Student: How can a nanobody grip a surface where greasy side chains, positive charges and exposed backbone lie close together? That is the problem at this site on the ribonuclease P protein component from Spiroplasma.

The target sequence is: MKKKYRLLKNYQFEKLIVNGKYVSNQEFFIYYFYRNDKGTIRVGISVPKKRVNKAFIRNKIKRQIKHMLNDVKKEWSIDIVVMVKKNYLNNDYNTNKISLLNLLKKVSMKEENK

The starting nanobody, numbered sequentially rather than by an antibody scheme, is: QLQLVESGGGLVQPGGSLRLSCEASGFTFEDAQMGWYRQAPGKQRELVAYIVLDDYTGYADSVKGRFTISRDNAKNTVYLQMNSLRPEDTAIYYCAKGTGGGFTPRSLYWGKGTPVTVSS

This is the structural model for those sequences.
């Protein structure tokens, strides 16, 4: 994922958690905040050590999610943090991708109704 | 029916400790964003601590290092361990649940509050 599409620091995560809205399903918990600029999507991905104790597996999951996000429009002035829930581990890649994209579609539809 | 029931408040000497509990019902607790707020006399409610899932916690600067938020998903309970209490920690402490709008006051479901007094 290109550098301009990620949150860079933990304080950016904290600001989003405190000020942002959220949606969730069985696989993901997503915080989001609509920016009022003409920028691009900025994304953080979190895979908890408690649920996945091996670092190479956490990194694999992060790579999978980054790849799923390639199907999301980049010209979208939004900050998001994607938090992985334990049920992610029970599904294959395509099931998790459909879950992620459906949840982000919900976020996009909420923006249009504002 | 959604409920938040706080307990564990009381009178304590400076330097003392209290543990607040908030028992929740009527929603899927594991997924809920939970927090503790406080309101001192004559002041606005302020966020003290929050917890999302069991990995993401945050604290107001005034309580960092002294307060610890935690949750027990099996008991549907969130806790606030308050150590090294000071008179300026005197407030009504409220448990709060997120409803999808972050930790802004309008976006929260509030408990009734539990009073904490720190005095000699």
């Amino acid at each position: 994922m290109k550098k301009k599409y990620r949150l860079l620091k933990n304080y950016q995560f904290e600001k989003l958690i405190v000020n942002g809205k959220y949606v969730s399903n069985q696989e993901f918990f997503i915080y989001y905040f609509y920016r009022n600029d003409k920028g691009t999507i900025r994304v953080g991905i979190s895979v908890p050590k408690k649920r996945v104790n091996k670092a190479f597996i956490r990194n694999k999951i992060k790579r999978q999610i980054k790849h799923m996000l390639n199907d999301v429009k980049k010209e979208w002035s939004i900050d998001i943090v994607v938090m992985v829930k334990k049920n992610y581990l029970n599904n294959d890649y395509n099931t998790n991708k459909i879950s992620l994209l459906n949840l982000l579609k919900k976020v996009s539809m909420k923006e249009e109704n504002k | 029916q959604l409920q938040l029931v706080e307990s564990g408040g009381g009178l304590v000497q400076p330097g003392g400790s209290l543990r607040l509990s908030c028992e929740a019902s009527g929603f899927t607790f594991e997924d809920a964003q939970m927090g503790w707020y406080r309101q001192a006399p004559g002041k606005q409610r302020e966020l003290v601590a929050y917890i999302v899932l069991d990995d993401y916690t945050g604290y107001a600067d005034s309580v960092k290092g002294r307060f610890t938020i935690s949750r027990d998903n099996a008991k549907n309970t969130v806790y606030l361990q308050m150590n090294s209490l000071r008179p300026e920690d005197t407030a009504i402490y409220y448990c709060a649940k997120g409803t999808g709008g972050g930790f802004t006051p309008r976006s929260l479901y509030w408990g009734k509050g539990t009073p904490v007094t720190v005095s000699s």

Tutor: Each kind of surface calls for different chemistry. Every structure and outcome here is a computer prediction, with no binding measured. Each mutant is compared with its parent, the best design so far.

Student: What does Tyr50Leu/Gly100Val do to the binder?

Tutor: Tyr50 in CDR2 rests against the target's helical Ile17 and Val18, while Gly100 in CDR3 hydrogen-bonds to target Tyr22, backbone to backbone. The mutant is a poorer predicted binder. It cannot be placed reliably on the target, so contacts offer no explanation.

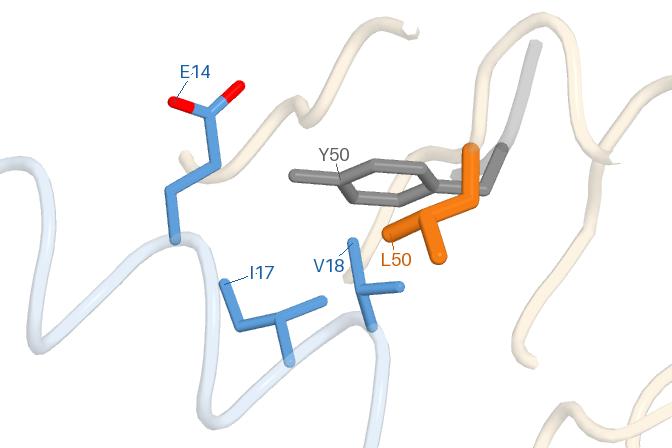
Tyr50Leu is shown near target Glu14, Ile17 and Val18, with the old side chain gray, the new one orange and target residues blue. In every panel, a dashed line is a polar contact in that particular model; only those that persist from model to model count as bonds in the text.

Student: What about Gly100Ser/Gly102Ser?

Tutor: These CDR3 glycines pair with the backbone of target Tyr22 and Gly20, respectively. The serines give a poorer predicted binder, with an uncertain pose. Perhaps the pairing needs backbone angles that glycine reaches most easily.

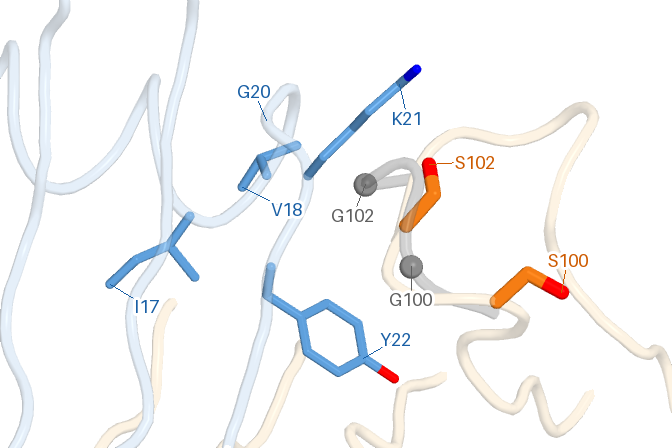
Gly100Ser/Gly102Ser is shown with target Gly20, Lys21 and Tyr22.

Student: And Leu53Phe/Phe103Tyr?

Tutor: Leu53 in CDR2 only grazes target Arg51 and Met83. Phe103 in CDR3 lies against target Ile17 and Val18 and bonds to the latter's backbone. This is a poorer predicted binder than the parent. No dependable pose emerges, and either enlargement could be responsible.

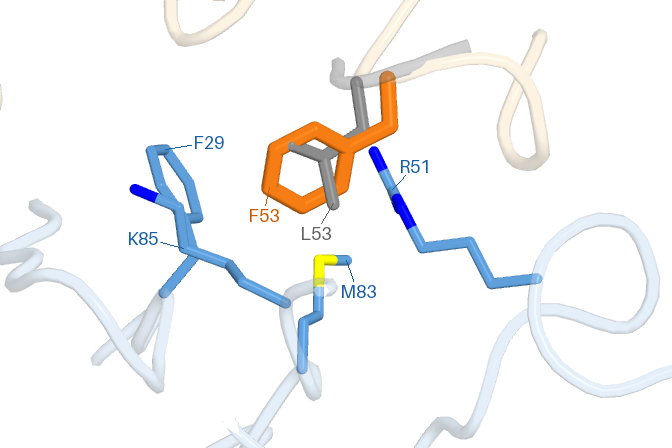
Leu53Phe is shown among target Phe29, Arg51, Met83 and Lys85.

Student: How does Thr99Pro fare?

Tutor: Thr99 in CDR3 just brushes target Tyr22. Proline makes a far poorer predicted binder, with no trustworthy placement. Its ring restricts the backbone and removes an amide hydrogen, which may distort the loop beside binder Gly100.

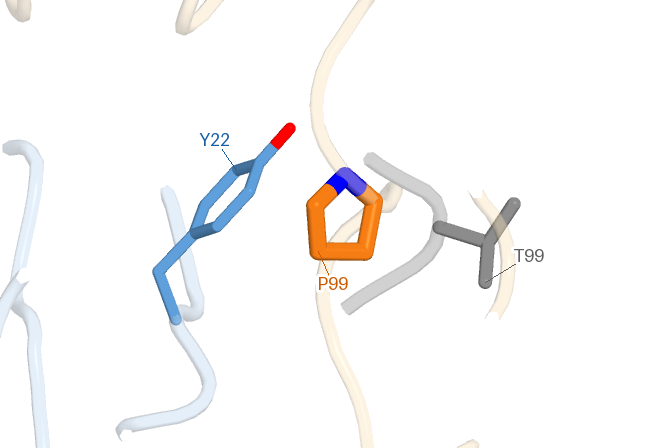
Thr99Pro is shown beside target Tyr22.

Student: What happens with Asp55Tyr?

Tutor: Asp55 in CDR2 sits against target Pro48 and Lys50. The mutant is a better predicted binder and becomes the parent. Tyr55 hydrogen-bonds to the backbone of target Ser46 and Val84 and lies along Val47 and Pro48, while binder Val52 gains contact with target Met83. Tyrosine probably suits this spot because its ring covers nonpolar surface while its hydroxyl reaches polar backbone.

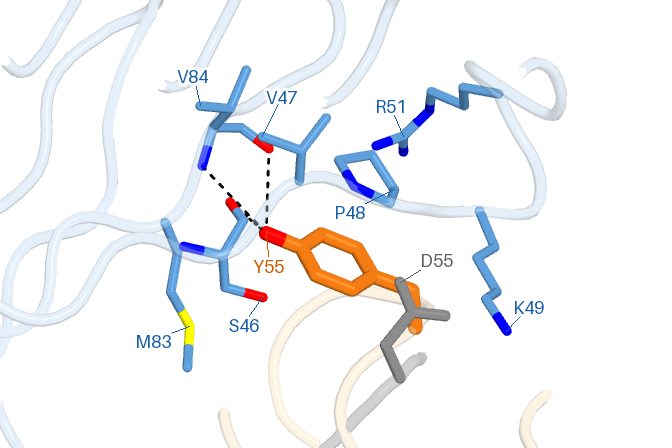
Asp55Tyr is shown with target Ser46, Val47, Pro48 and Val84.

Student: What about Gln33Pro/Gly101Arg?

Tutor: Gln33 in CDR1 touches target Tyr22 and Tyr31, hydrogen-bonding to the latter. Gly101 in CDR3 skims the target from Val18 to Tyr22. Together the mutations give a better predicted binder, and both carry forward.

Pro33 meets target Tyr22 and Phe29, and binder Gly98 gains a backbone hydrogen bond to target Tyr22, though framework Leu47 loses target Val18. Arg101 lands near the like charge of target Lys21. Proline against aromatic rings looks the likelier benefit, but the pair does not isolate it.

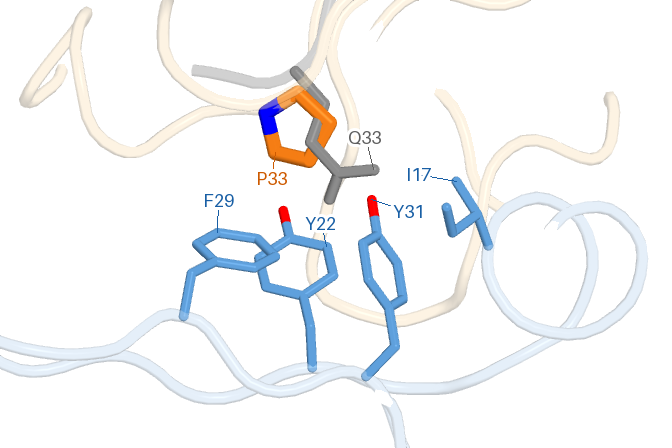
Gln33Pro is shown with target Tyr22, Phe29 and Tyr31.

Student: And Val52Ile/Arg101Gly?

Tutor: Val52 in CDR2 contacts target Phe29, Tyr31 and Met83, and binder Arg101 is beside target Lys21. The result is a better predicted binder and the new parent. Ile52 keeps valine's partners and adds target Ile17, while Gly101 makes only glancing contact. Binder Tyr56 also gains contact with target Ser46, and binder Phe103 with target Ile17. Fuller hydrophobic packing and relief of charge repulsion may both contribute.

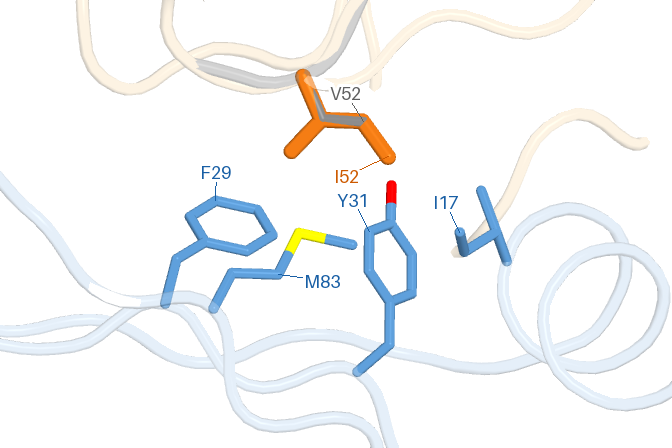
Val52Ile is shown among target Ile17, Phe29, Tyr31 and Met83.

Student: What does Tyr50Lys/Tyr56Val do?

Tutor: Binder Tyr50 now leans on target Ile17, and Tyr56, also in CDR2, spans target Phe13, Ile17, Ser46 and Met83. This mutant is a far poorer predicted binder. Lys50 hydrogen-bonds to target Tyr31 and the backbone of Ile17 and Val18, but Val56 no longer reaches target Ser46, and binder Leu53 trades target Phe29 and Lys85 for Met83. The new bonds probably cannot repay the cost of removing aromatic rings and partly burying a charge.

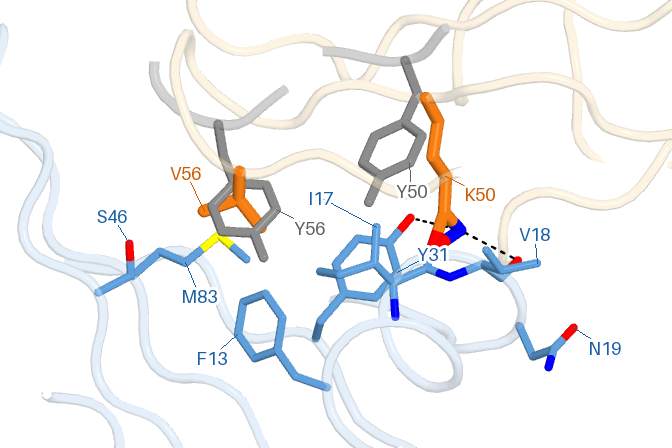
Tyr50Lys/Tyr56Val is shown with target Phe13, Ile17, Val18, Tyr31, Ser46 and Met83.

Student: How about Asp31Asn/Gly101Lys?

Tutor: Asp31 in CDR1 forms a salt bridge with target Lys85, and binder Gly101 lightly brushes the target around Lys21. A much poorer predicted binder results. Asn31 keeps only a hydrogen bond to that Lys85, Lys101 hardly engages, and binder Phe103 loses target Ile17. Removing a negative charge and adding a positive one plausibly both hurt near target lysines.

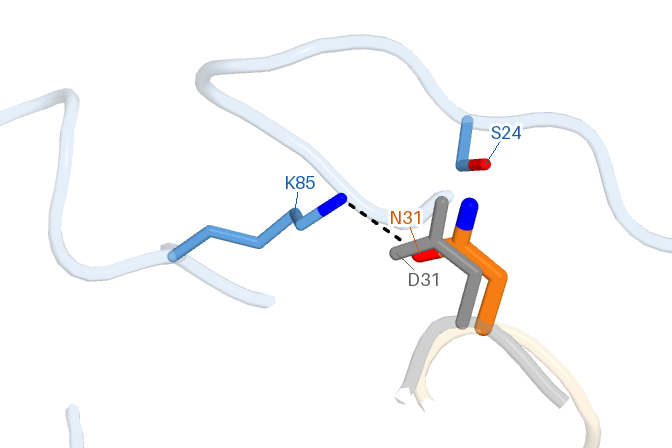
Asp31Asn is shown with target Ser24 and Lys85.

Student: And Tyr50Phe/Gly98Ile?

Tutor: Binder Tyr50 touches target Ile17, and Gly98 in CDR3 bonds through its backbone to target Tyr22. The pair yields a poorer predicted binder. Phe50 retains its contact, but binder positions 98 and 100 lose their hydrogen bonds to target Tyr22. That suggests isoleucine crowds the loop, although the missing hydroxyl could matter too.

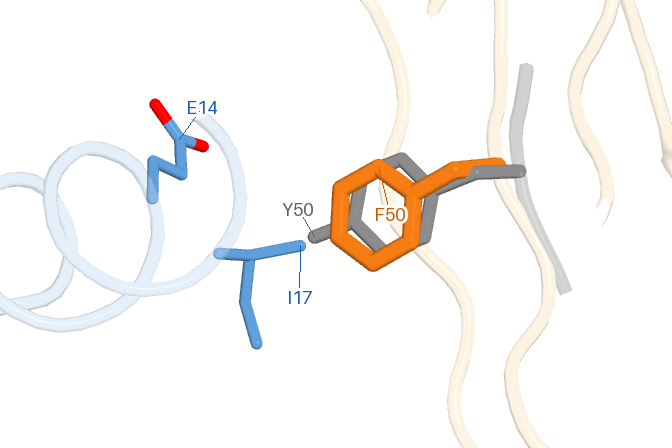
Tyr50Phe is shown beside target Glu14 and Ile17.

Student: What comes of Tyr50Lys/Gly102Ser?

Tutor: In the parent, Tyr50 meets target Ile17 and Gly102 pairs with the backbone of target Gly20. The mutant is a far poorer predicted binder. Its Lys50 shifts to target Val18, and Ser102 loses the pairing. Although binder Gly101 gains a backbone bond to target Tyr22, Tyr55 loses its bonds to target Ser46 and Val84, so the disturbance seems to spread across the interface.

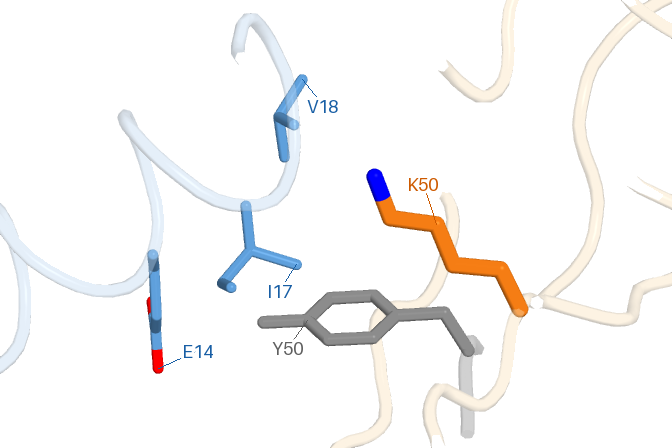
Tyr50Lys is shown with target Glu14, Ile17 and Val18.

Student: What about Asp31Glu/Asp54Gly?

Tutor: Binder Asp31 forms a salt bridge with target Lys85, as Asp54 in CDR2 does with target Arg51. Changing both makes a far poorer predicted binder. Glu31 keeps its bridge and adds a hydrogen bond to target Ser24. Gly54 gives up its bridge, and neighboring Tyr55 loses its hold on target Val47 and the Ser46 backbone. The missing charge is a likely cause, though glutamate's extra length may contribute.

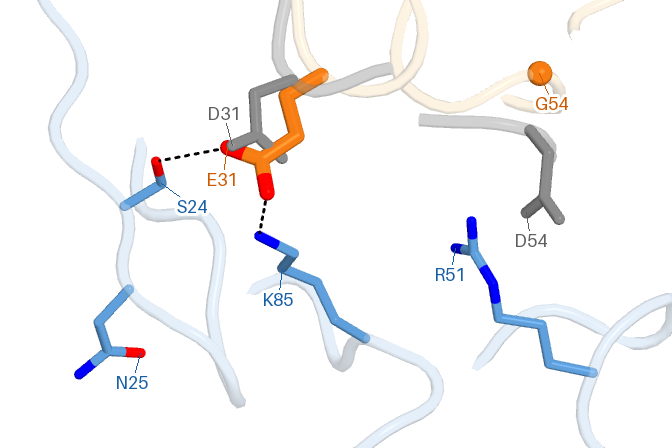
Asp31Glu/Asp54Gly is shown with target Ser24, Arg51 and Lys85.

Student: How does Tyr55Asp fare?

Tutor: Binder Tyr55 bonds to the backbone of target Ser46 and Val84 and covers Val47 and Pro48. The reversal is a much poorer predicted binder. Asp55 returns to target Pro48 and Lys50, and binder Tyr56 loses target Phe13. Even near a target lysine, reach and packing apparently count for more here than negative charge.

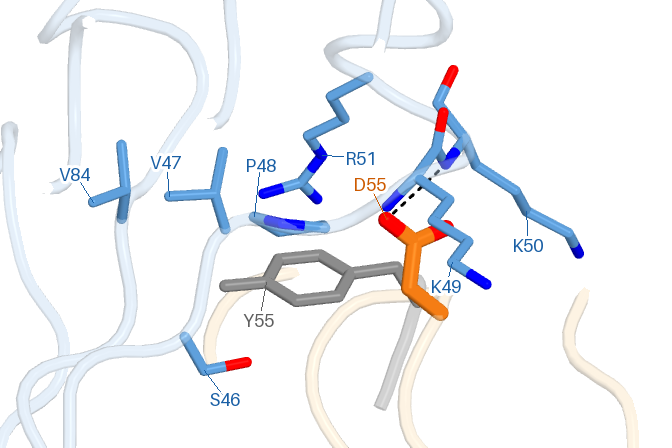
Tyr55Asp is shown with target Ser46, Val47, Pro48, Lys50 and Val84.

Student: And Asp31Ser/Pro33Leu?

Tutor: Binder Asp31 pairs with target Lys85, and Pro33 nestles against target Tyr22 and Phe29. This one is a far poorer predicted binder. Ser31 has no salt bridge, Leu33 moves to target Tyr31, and binder Tyr55 and Tyr56 lose interactions with target Ser46. The altered CDR1 may change how CDR2 sits.

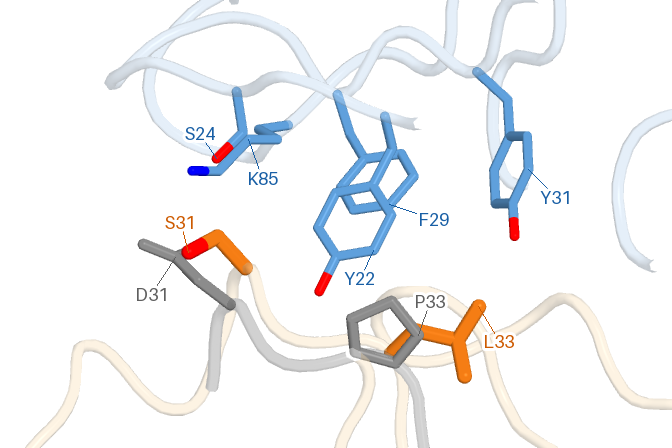
Asp31Ser/Pro33Leu is shown with target Tyr22, Phe29, Tyr31 and Lys85.

Student: What does Tyr50Trp/Gly100Phe do?

Tutor: Binder Tyr50 rests on target Ile17, while Gly100 uses its backbone to bond with target Tyr22. With the larger residues, it is a far poorer predicted binder. Trp50 adds contact with target Glu14, but Phe100 loses the hydrogen bonding, and binder Pro33 and Tyr55 also shed contacts. Bulk at either position may push the loops out of place.

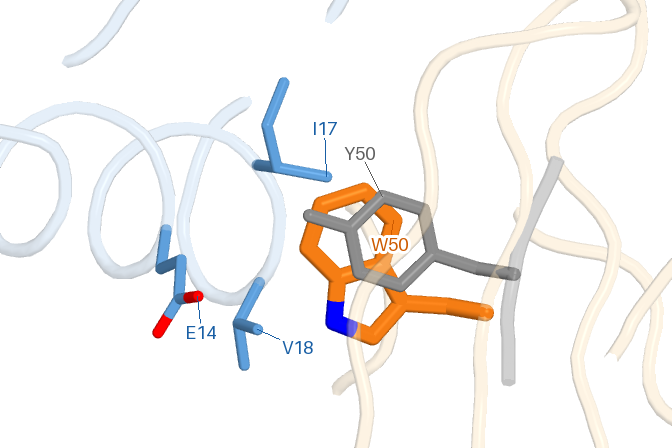
Tyr50Trp is shown near target Glu14, Ile17 and Val18.

Student: What about Gly100His alone?

Tutor: The parent's Gly100 pairs with the backbone of target Tyr22. Histidine produces a much poorer predicted binder. It touches that tyrosine and bonds to its backbone, but binder Gly98 and Gly102 lose their hydrogen bonds, and Phe103 leaves target Ile17. The side chain seems to win local contact at the expense of the surrounding loop.

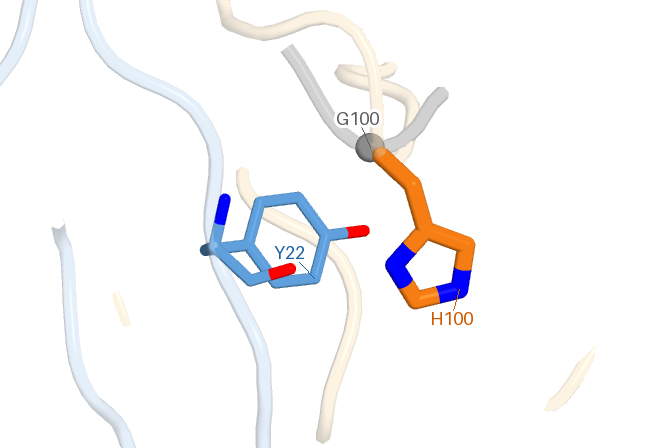
Gly100His is shown beside target Tyr22.

Student: And Asp54Pro/Phe103Ile?

Tutor: Binder Asp54 bridges to target Arg51, while Phe103 contacts target Ile17 and the Val18 backbone. The mutant is a far poorer predicted binder. Its pose is too uncertain to interpret, so lost charge, a stiffened loop and the missing aromatic ring remain only possible causes.

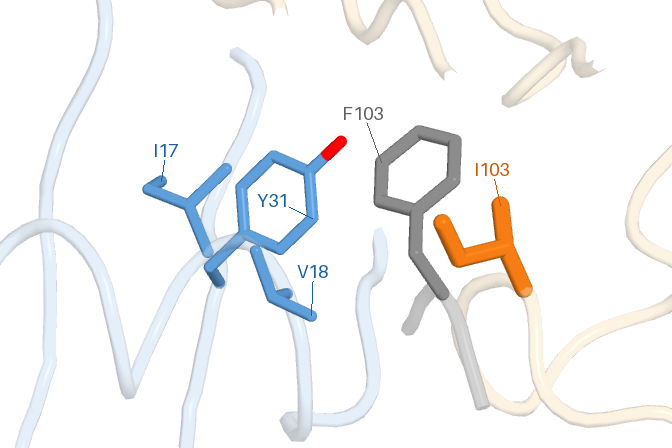
Phe103Ile is shown with target Ile17, Val18 and Tyr31.

Student: Which design comes out best overall?

Tutor: The one carrying Gln33Pro/Val52Ile/Asp55Tyr, with position 101 back at glycine. It is a far better predicted binder than the start, and its interface is modelled with confidence.

Its sequence is: QLQLVESGGGLVQPGGSLRLSCEASGFTFEDAPMGWYRQAPGKQRELVAYIILDYYTGYADSVKGRFTISRDNAKNTVYLQMNSLRPEDTAIYYCAKGTGGGFTPRSLYWGKGTPVTVSS

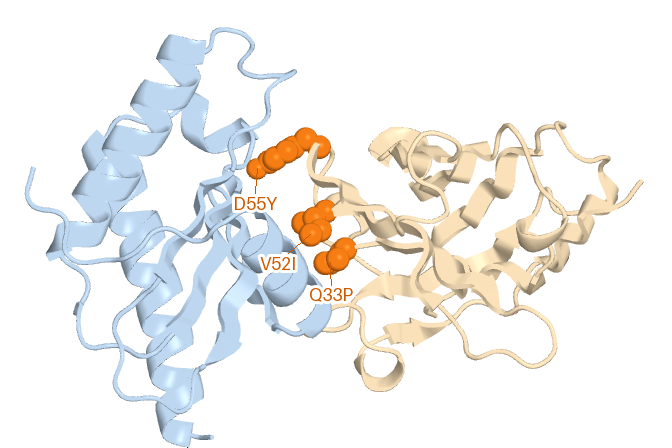
The whole final complex is shown with the target pale blue, the binder pale orange and the side chains of Gln33Pro/Val52Ile/Asp55Tyr as orange spheres.

Student: So what does this target want from a binder?

Tutor: The predictions most clearly favor tyrosine over aspartate at binder position 55, where it reaches the backbone of target Ser46 and Val84. They also favor covering the target's nonpolar patch of Phe13, Ile17, Tyr22, Phe29, Tyr31 and Met83 with the binder's compact Pro33, aliphatic Ile52 and Leu53, and aromatic Tyr50, Tyr56 and Phe103. Binder Asp31 and Asp54 supply negative charges for target Lys85 and Arg51. Glycines at binder positions 98, 100 and 102 appear to let the CDR3 backbone bond to target Tyr22 and Gly20.

The predictions disfavor binder proline at 99 and histidine at 100. From paired mutations, and so less certainly, they also argue against lysine at 50, positive charge at 101, removing either salt bridge, and adding other side chains to those backbone-bonding glycines.